# Substitutions in a minibinder against a bacterial DNA starvation/stationary phase protection protein

A helical tryptophan, with methionines nearby, is the most distinctive residue of the site studied on this bacterial DNA starvation/stationary phase protection protein. The binder was an 85-residue miniprotein. All structures, and all gains and losses in binding, were computed estimates rather than measurements.

Target sequence: MKDLRTVTPGAVKVKTGVEAPEAVAEKLAEILSGTYDLLIRTHEVHWNIEGPMFYGVHMLTETQYGELFAATDELAERIRALGHLAPATPGALLDTDAKGTKAKAGAAAMITALKDRHEALSRACHEGITLAEDSGDPVTADMLTARSAAHEKAAWMLRSMAAG

Starting binder sequence: SSRADRLRLPMVLIEDGKFALLNKDDGEVVESVTMAADVSDDEFDRRVDAFIEAAKEEGANWPPENVRELAELAWKNAQYFEANR

Backbone model:
Amino acid sequence: MKDLRTVTPGAVKVKTGVEAPEAVAEKLAEILSGTYDLLIRTHEVHWNIEGPMFYGVHMLTETQYGELFAATDELAERIRALGHLAPATPGALLDTDAKGTKAKAGAAAMITALKDRHEALSRACHEGITLAEDSGDPVTADMLTARSAAHEKAAWMLRSMAAG
Amino acid sequence: SSRADRLRLPMVLIEDGKFALLNKDDGEVVESVTMAADVSDDEFDRRVDAFIEAAKEEGANWPPENVRELAELAWKNAQYFEANR
Repeated sequence: MKDLRTVTPGAVKVKTGVEAPEAVAEKLAEILSGTYDLLIRTHEVHWNIEGPMFYGVHMLTETQYGELFAATDELAERIRALGHLAPATPGALLDTDAKGTKAKAGAAAMITALKDRHEALSRACHEGITLAEDSGDPVTADMLTARSAAHEKAAWMLRSMAAG
Repeated sequence: SSRADRLRLPMVLIEDGKFALLNKDDGEVVESVTMAADVSDDEFDRRVDAFIEAAKEEGANWPPENVRELAELAWKNAQYFEANR
């Protein structure tokens, strides 16, 4: 009784003129995974931040996790549009072997960690833009350009907060 | 500009109630806007506009809308602590 209850995953060939869509989908999956990790870590800071900039950081991280959450759907839908399954399990998206965060990290360290992750995702977006352009995939290149801009703005805001 | 190289990113000075540009070498305030909880929205906007123009004169090239968003967060933070005294 496997036919109605099992789904056989597999890539579907799409005919939109994209060369090597698997490579683009793999890069998007990397970025999706990093986006989910950063979403969760942004929640962690939002819930646990203390100090004289508590409320400013609380509001900033709220804006940022909302933007990251919306981005996960955009990334996953693009992977599907390229004919590939989006990674959807915790093990496919996150490092589930991680032991909790460092207890009692100071506010500046918590904010700086978020900033560093945004910067890393922007670099991954730059790599993805090049790959997408080389693959004849202007839609993915445009999407990752917008993602890179969002990450660089977020990093700039966080850097400014960490200085205080 | 070599002057811009001495600047830090805009940052909030909580004890002074200011959103400020700092000299990165000695931490001295180069330009600031007061984050007083009791100013009107229009007065806040005027102060941030003036701060953005002064920062440009010092060689800053940050997008004005990003500076405004950051200054608003600092202002809302000040309002929060005033309301919870």

The binder's first strand initially ran past target Trp156, Ser160, Ala163, Met53 and Pro52. Its third helix crossed from target Lys153, Trp156 and Met157 to the stretch between Pro52 and Leu60. Each mutant was made from, and compared with, the best binder so far, called the working design.

## Met11 to Leu, Leu13 to Pro, Ile14 to Met and Leu22 to Lys

Together, these substitutions were predicted to benefit binding. On the first strand, residue 11 moved from target Ala163 to Trp156, and Pro13 met target Ser160 and Met161, where leucine had made no steady contact. Met14 only grazed target Met53, whereas isoleucine had rested on it and Pro52. Residue 22, on the second strand, stayed outside the interface.

Binder Val12 switched from target Met53 to Ala163, Glu15 reached Pro52, and Leu9 left Trp156 and Arg159. The strand appeared to have reseated, although no single substitution could be credited. This mutant became the working design.

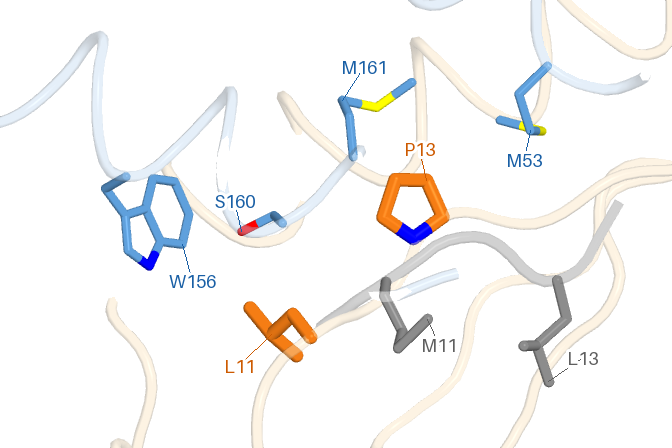
Met11 to Leu and Leu13 to Pro near target Met53, Trp156, Ser160 and Met161, with the old binder laid onto the new pose (old side chains gray, new orange, target blue). Each close-up shows one of several predicted models, with close polar atoms joined by dashes; a bond that most other predictions lack is treated as absent in the text.

## Leu11 to Tyr, Val12 to Ile, Glu69 to Phe and Asn77 to Tyr

Judged against the working design, this set conferred greatly diminished predicted binding, and no reliable pose emerged. Leu11 and Val12 had rested on target Trp156 and Ala163. In the third helix, Glu69 had formed a salt bridge with target Lys153, and Asn77 had hydrogen-bonded to the backbone of target Pro52, Tyr55 and Gly56. Phenylalanine carries no charge, and tyrosine was probably too long to replace the amide.

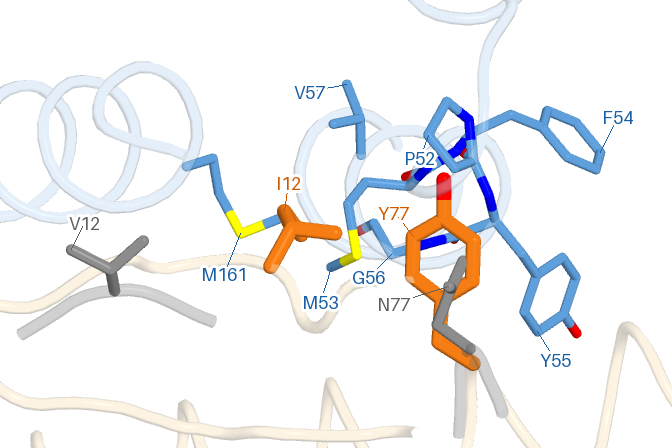
Asn77 to Tyr and Val12 to Ile, laid onto the earlier pose, with target Pro52 to Val57 and Met161.

## Leu73 to Ala

The Leu73 to Ala mutant was predicted to engage the target far less strongly than the working design, and could not be placed with confidence. From the middle of the third helix, leucine had packed against target Met59 and Leu60. Alanine's methyl group probably left this hydrophobic space unfilled.

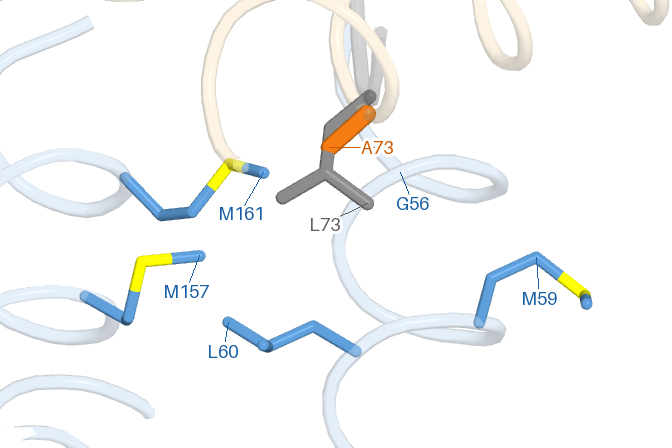
Leu73 to Ala near target Met59, Leu60 and Met161.

## Glu15 to Gln, Asn66 to Asp, Glu69 to Pro and Asn77 to Ser

With these substitutions in place, the binder was expected to bind much worse, and its position became uncertain. Glu15 had touched target Pro52, and Asn66 target Trp156. Proline at 69 removed the salt-bridging charge and may have distorted the helix, while serine was perhaps too short for the hydrogen bonds of Asn77.

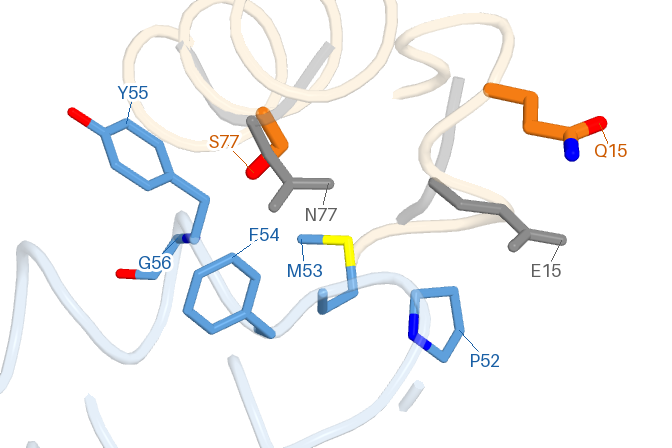
Asn77 to Ser and Glu15 to Gln, laid onto the earlier pose, with target Pro52 to Gly56.

## Lys22 to Val, Glu69 to Phe, Asn77 to Thr and Tyr80 to Pro

This combination was computed to disfavor complex formation strongly, leaving no dependable model of the complex. Lys22 had made no steady contact, but Tyr80 had lain against target Phe54 and Tyr55. Proline removed that aromatic ring and tends to break helices. The Glu69 charge and Asn77 amide were also gone, so the cause could not be assigned.

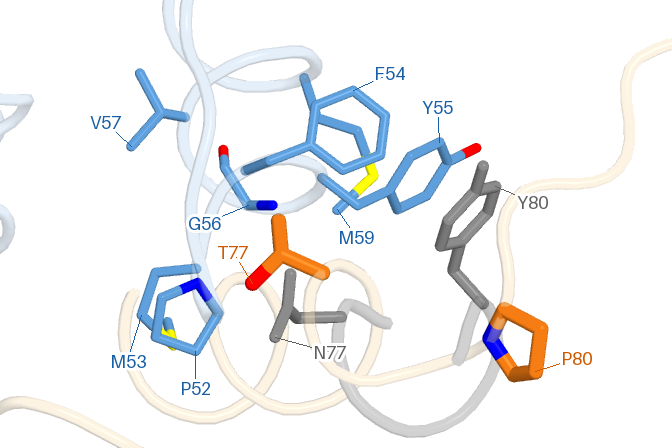
Asn77 to Thr and Tyr80 to Pro, laid onto the earlier pose, with target Pro52 to Val57 and Met59.

## Pro13 to Ser, Leu70 to Asn, Asn77 to Met and Tyr80 to Phe

This mutant looked like a far worse binder in the prediction, which gave no clear docking arrangement. Leu70, in the third helix, had covered target Trp156, Met157 and Ser160, a largely nonpolar patch probably ill suited to asparagine. Methionine could not reproduce the Asn77 hydrogen bonds, and serine replaced the ring of Pro13. Any effect of the conservative change at 80 was masked.

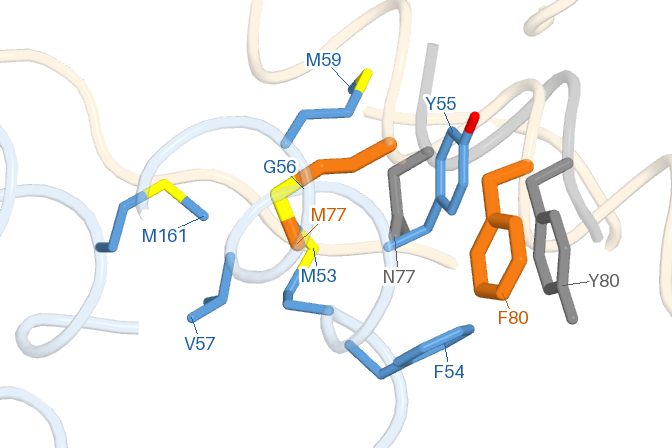
Asn77 to Met and Tyr80 to Phe, laid onto the earlier pose, with target Met53 to Val57, Met59 and Met161.

## Glu69 to Arg, Ala74 to Phe, Asn77 to His and Phe81 to Trp

Applied together, these substitutions were predicted to be highly detrimental, and the binding mode was unresolved. Arginine put a positive charge where glutamate had paired with target Lys153. The other changes enlarged helix residues facing the target's loop: Ala74 had brushed Met53, Asn77 had bonded to the nearby backbone, and Phe81 had covered Pro52 and Phe54. Repulsion and crowding were both plausible causes.

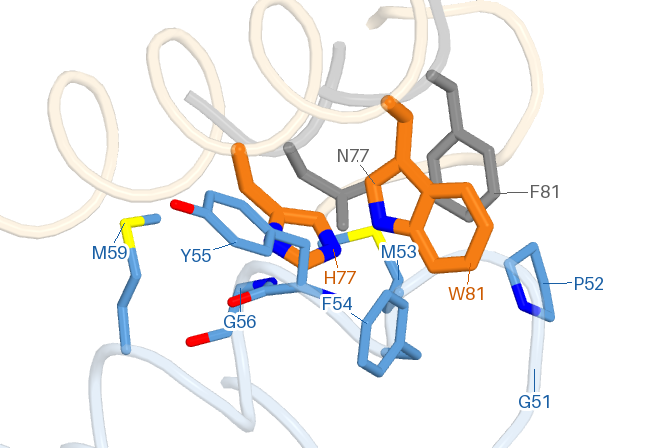
Asn77 to His and Phe81 to Trp, laid onto the earlier pose, with target Gly51 to Gly56 and Met59.

## Leu73 to Met

Relative to the working design, Leu73 to Met conferred diminished predicted binding. Methionine kept the contact with target Leu60 but exchanged Met59 for Met161. The loss was smaller than with alanine, suggesting that hydrophobic bulk helped but that leucine's branched shape fitted better.

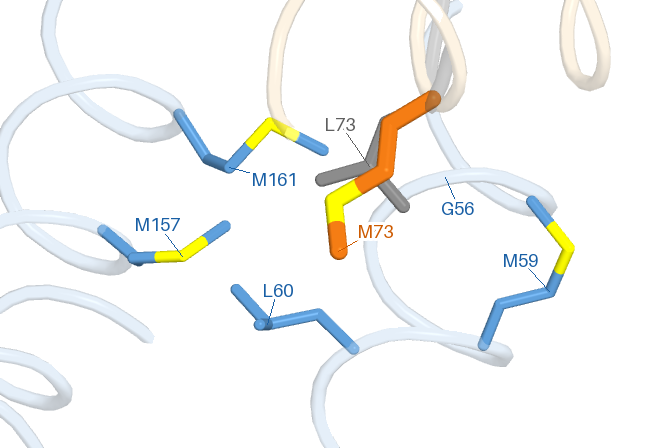
Leu73 to Met near target Met59, Leu60 and Met161.

## Val12 to Lys, Glu15 to Asp, Asn66 to Gln and Leu73 to Val

This mutant was modelled as engaging the target much less strongly, with no trustworthy pose. Lysine introduced charge where Val12 had met target Ala163, and the side chains facing target Pro52 and Trp156, at 15 and 66, changed length. Valine at 73 may have fallen short of target Met59 and Leu60, though its effect was not isolated.

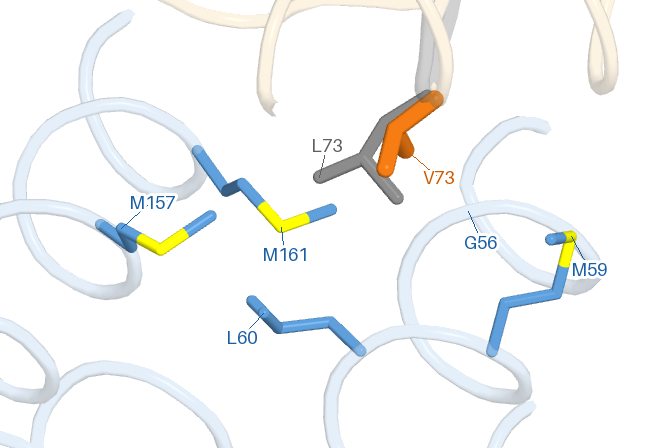
Leu73 to Val near target Met59, Leu60 and Met161.

## Leu70 to Tyr

With Leu70 changed to Tyr, the binder was expected to bind far worse and could not be positioned reliably. Leucine had nestled against target Trp156, Met157 and Ser160. The larger, rigid ring with its polar hydroxyl probably did not fit that space.

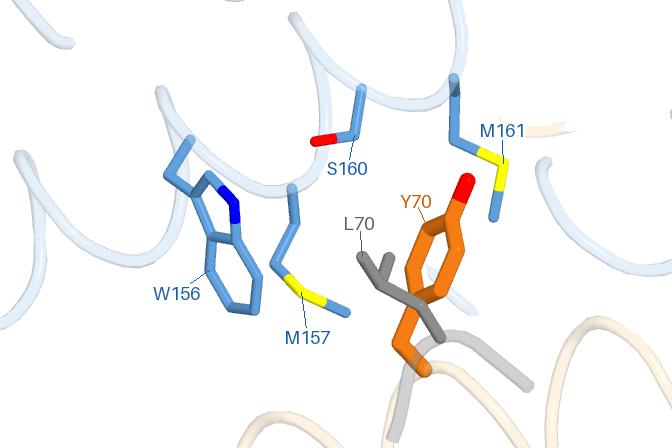
Leu70 to Tyr near target Trp156, Met157, Ser160 and Met161.

## Leu11 to Asn, Glu69 to Leu, Leu73 to Tyr and Phe81 to His

These substitutions were predicted to disfavor the complex heavily, and its geometry was left in doubt. Polar side chains replaced Leu11 and Phe81, which had packed on target Trp156 and on Pro52 and Phe54, respectively. Leucine at 69 could form no salt bridge, and tyrosine at 73 may have crowded target Met59 and Leu60.

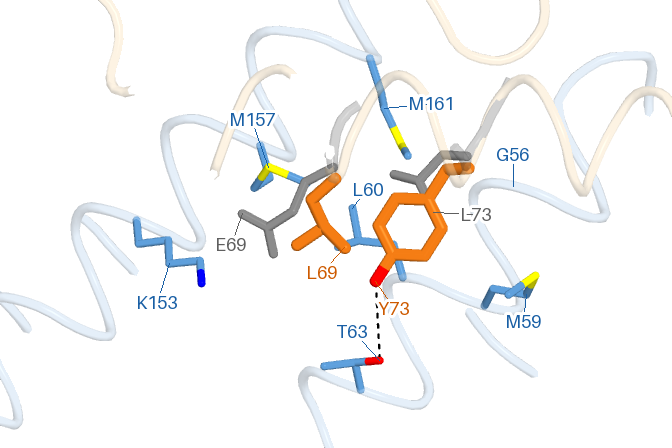
Leu73 to Tyr and Glu69 to Leu near target Met59, Leu60, Lys153 and Met157.

## Pro13 to Phe, Glu15 to Asp, Lys22 to Ile and Lys76 to Ile

In the model, this mutant looked like a much worse binder than the working design. Phe13 kept proline's contact with target Met161, reached Met53, and formed backbone hydrogen bonds with Ser160 and Gly164. Asp15 still touched target Pro52, Ile22 remained uninvolved, and helix residue 76 moved from target Met59 to Tyr55. These contacts did not readily explain the loss.

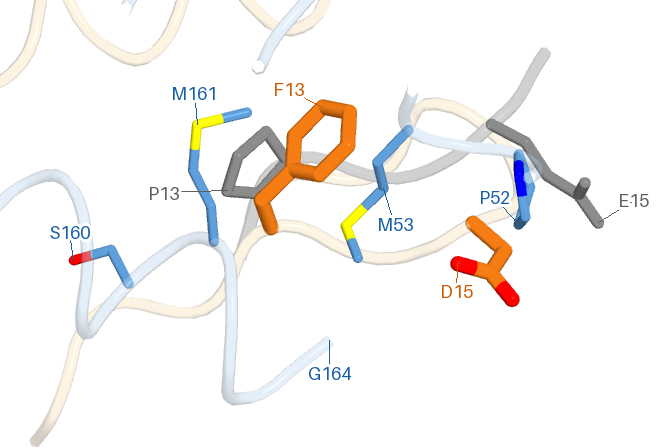
Pro13 to Phe and Glu15 to Asp near target Pro52, Met53, Ser160, Met161 and Gly164.

## Asn77 to Asp

Applied alone, Asn77 to Asp was predicted to be severely detrimental. Aspartate retained hydrogen bonds to the backbone of target Tyr55 and Gly56 but lost the one to Pro52. Binder Val12 and Pro13 also lost their contacts, while Leu9 regained target Trp156. Unlike asparagine, charged aspartate cannot donate a hydrogen bond to a carbonyl and is costly to bury, which probably explained why so similar a shape fell short.

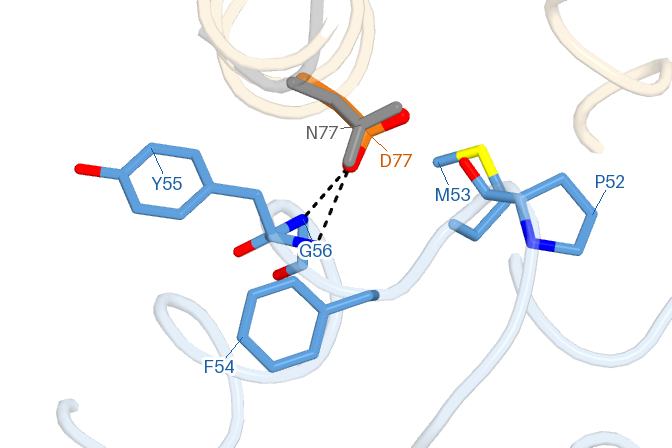
Asn77 to Asp beside target Pro52 to Gly56.

## Leu11 to Arg, Leu73 to Ile, Ala74 to Asn and Phe81 to Trp

Against the working design, this set conferred sharply diminished predicted binding. Residue 11 left target Trp156 for Ala163, and binder Val12 and Pro13 disengaged. Ile73 touched target Gly56, Leu60 and Met161 but missed Met59, and Asn74 made no steady contact. Trp81 gained a hydrogen bond to the backbone of target Pro52 but lost Phe54. Displacement of the strand may have contributed to the outcome.

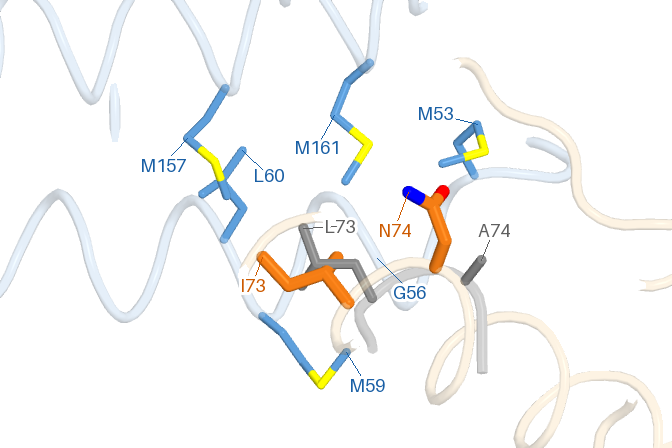
Leu73 to Ile and Ala74 to Asn near target Met53, Gly56, Met59, Leu60 and Met161.

## Glu15 to Leu

The Glu15 to Leu mutant was computed to engage the target less strongly. Leucine did not maintain glutamate's contact with target Pro52. Further along the strand, Val12 lost target Ala163 and Pro13 lost Ser160, while Leu9 engaged Trp156 and Ser160. Glutamate may therefore have helped hold the strand in place.

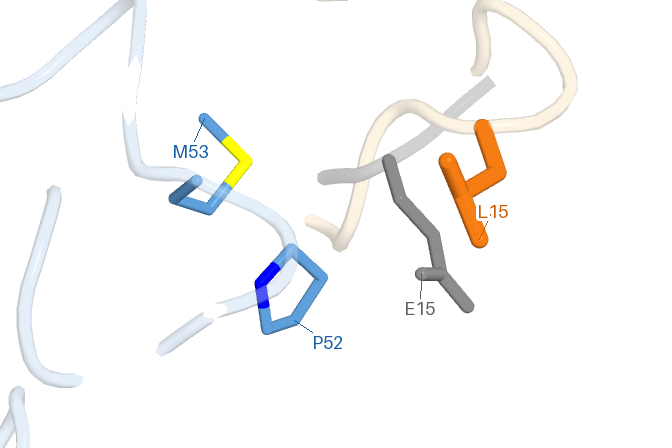
Glu15 to Leu near target Pro52 and Met53.

## Pro10 to Gln

With Pro10 changed to Gln, the binder was expected to bind better. Proline had made no steady contact in the working design, and glutamine only skimmed target Ala163. Elsewhere, binder Asn66 gained target Lys153 and Leu70 gained Met161. The local contact hardly explained the gain, but releasing proline's backbone constraint may have let the interface settle. This mutant became the working design.

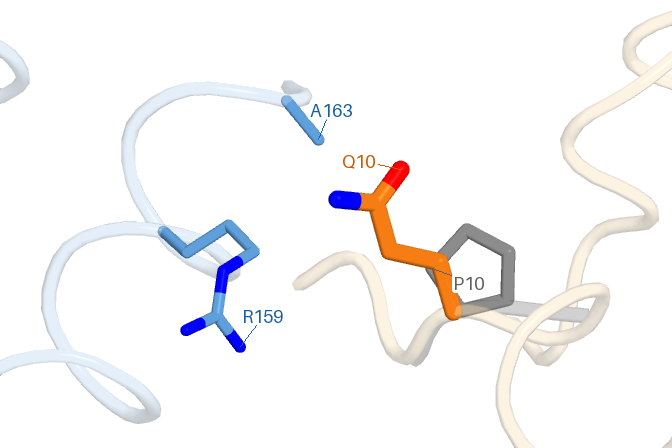
Pro10 to Gln near target Arg159 and Ala163.

## Pro13 to Leu

Pro13 to Leu, which restored the starting residue, was predicted to disfavor complex formation strongly. Leucine kept proline's contact with target Met161, added Met53 and formed a backbone hydrogen bond with Ser160. However, binder Leu70 lost target Met161 and Phe81 lost Phe54. As with phenylalanine here, new contacts accompanied a worse prediction, suggesting that proline's compact, rigid shape mattered more.

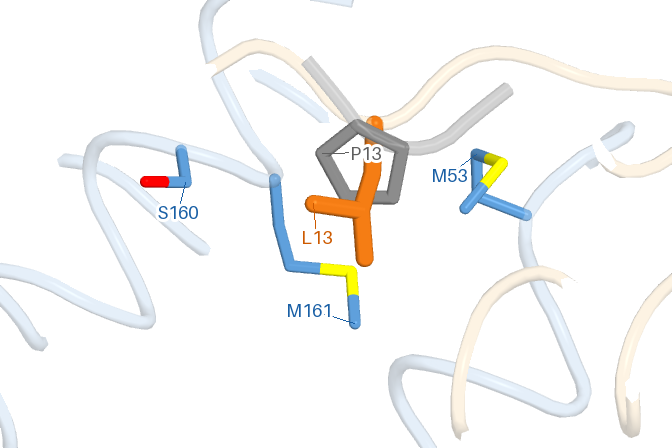
Pro13 to Leu near target Met53, Ser160 and Met161.

## Gln10 to Ile, Val67 to Tyr, Leu73 to Gln and Lys76 to Thr

This mutant looked like a far poorer binder in the prediction, and no convincing pose was found. Gln10 and Val67 had only lightly touched target Ala163 and Trp156, respectively. Glutamine at 73 brought a polar amide to the hydrophobic site at target Met59 and Leu60, and threonine shortened a side chain that had rested on Met59. Their separate effects remained unknown.

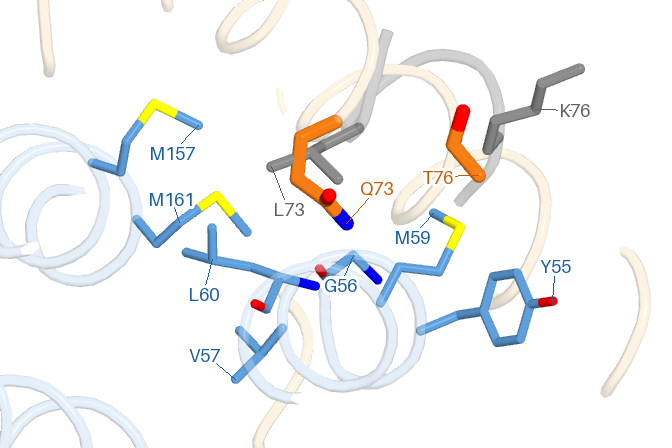
Leu73 to Gln and Lys76 to Thr, laid onto the earlier pose, near target Tyr55, Gly56, Met59 and Leu60.

## The final design

The best design carried Pro10 to Gln, Met11 to Leu, Leu13 to Pro, Ile14 to Met and Leu22 to Lys. It was predicted to bind far better than the starting binder, with a confidently modelled interface.

Final binder sequence: SSRADRLRLQLVPMEDGKFALKNKDDGEVVESVTMAADVSDDEFDRRVDAFIEAAKEEGANWPPENVRELAELAWKNAQYFEANR

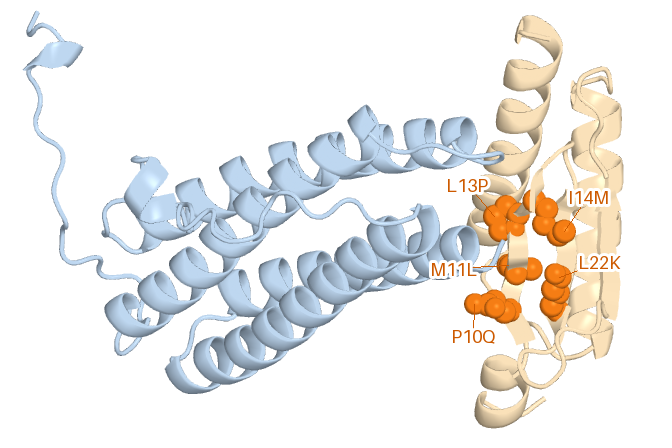
The final complex, with the target pale blue, the binder pale orange and side chains that differ from the start as orange spheres.

## What the target wants from a binder

The predictions favored a closely fitted, largely hydrophobic interface with precisely placed polar groups. Single substitutions supported binder Leu70 against target Trp156, Met157, Ser160 and Met161, Leu73 against Met59 and Leu60, and the neutral amide of Asn77 against the backbone of Pro52, Tyr55 and Gly56. On the strand, they supported Pro13 against target Ser160 and Met161, Glu15 beside Pro52, and glutamine over proline at 10.

Other features were retained but never tested alone. Binder Leu11, Trp62 and Asn66 surrounded target Trp156, Val12 met Ala163, Glu69 paired with Lys153, and Lys76 rested on Met59. The aromatic rings of Tyr80 and Phe81 covered target Pro52, Phe54 and Tyr55.

The predictions argued against a bulky ring at 70, a smaller or unbranched side chain at 73, a negative charge at 77, and leucine at 13 or 15. Extra contacts or hydrogen bonds did not in themselves improve predicted binding.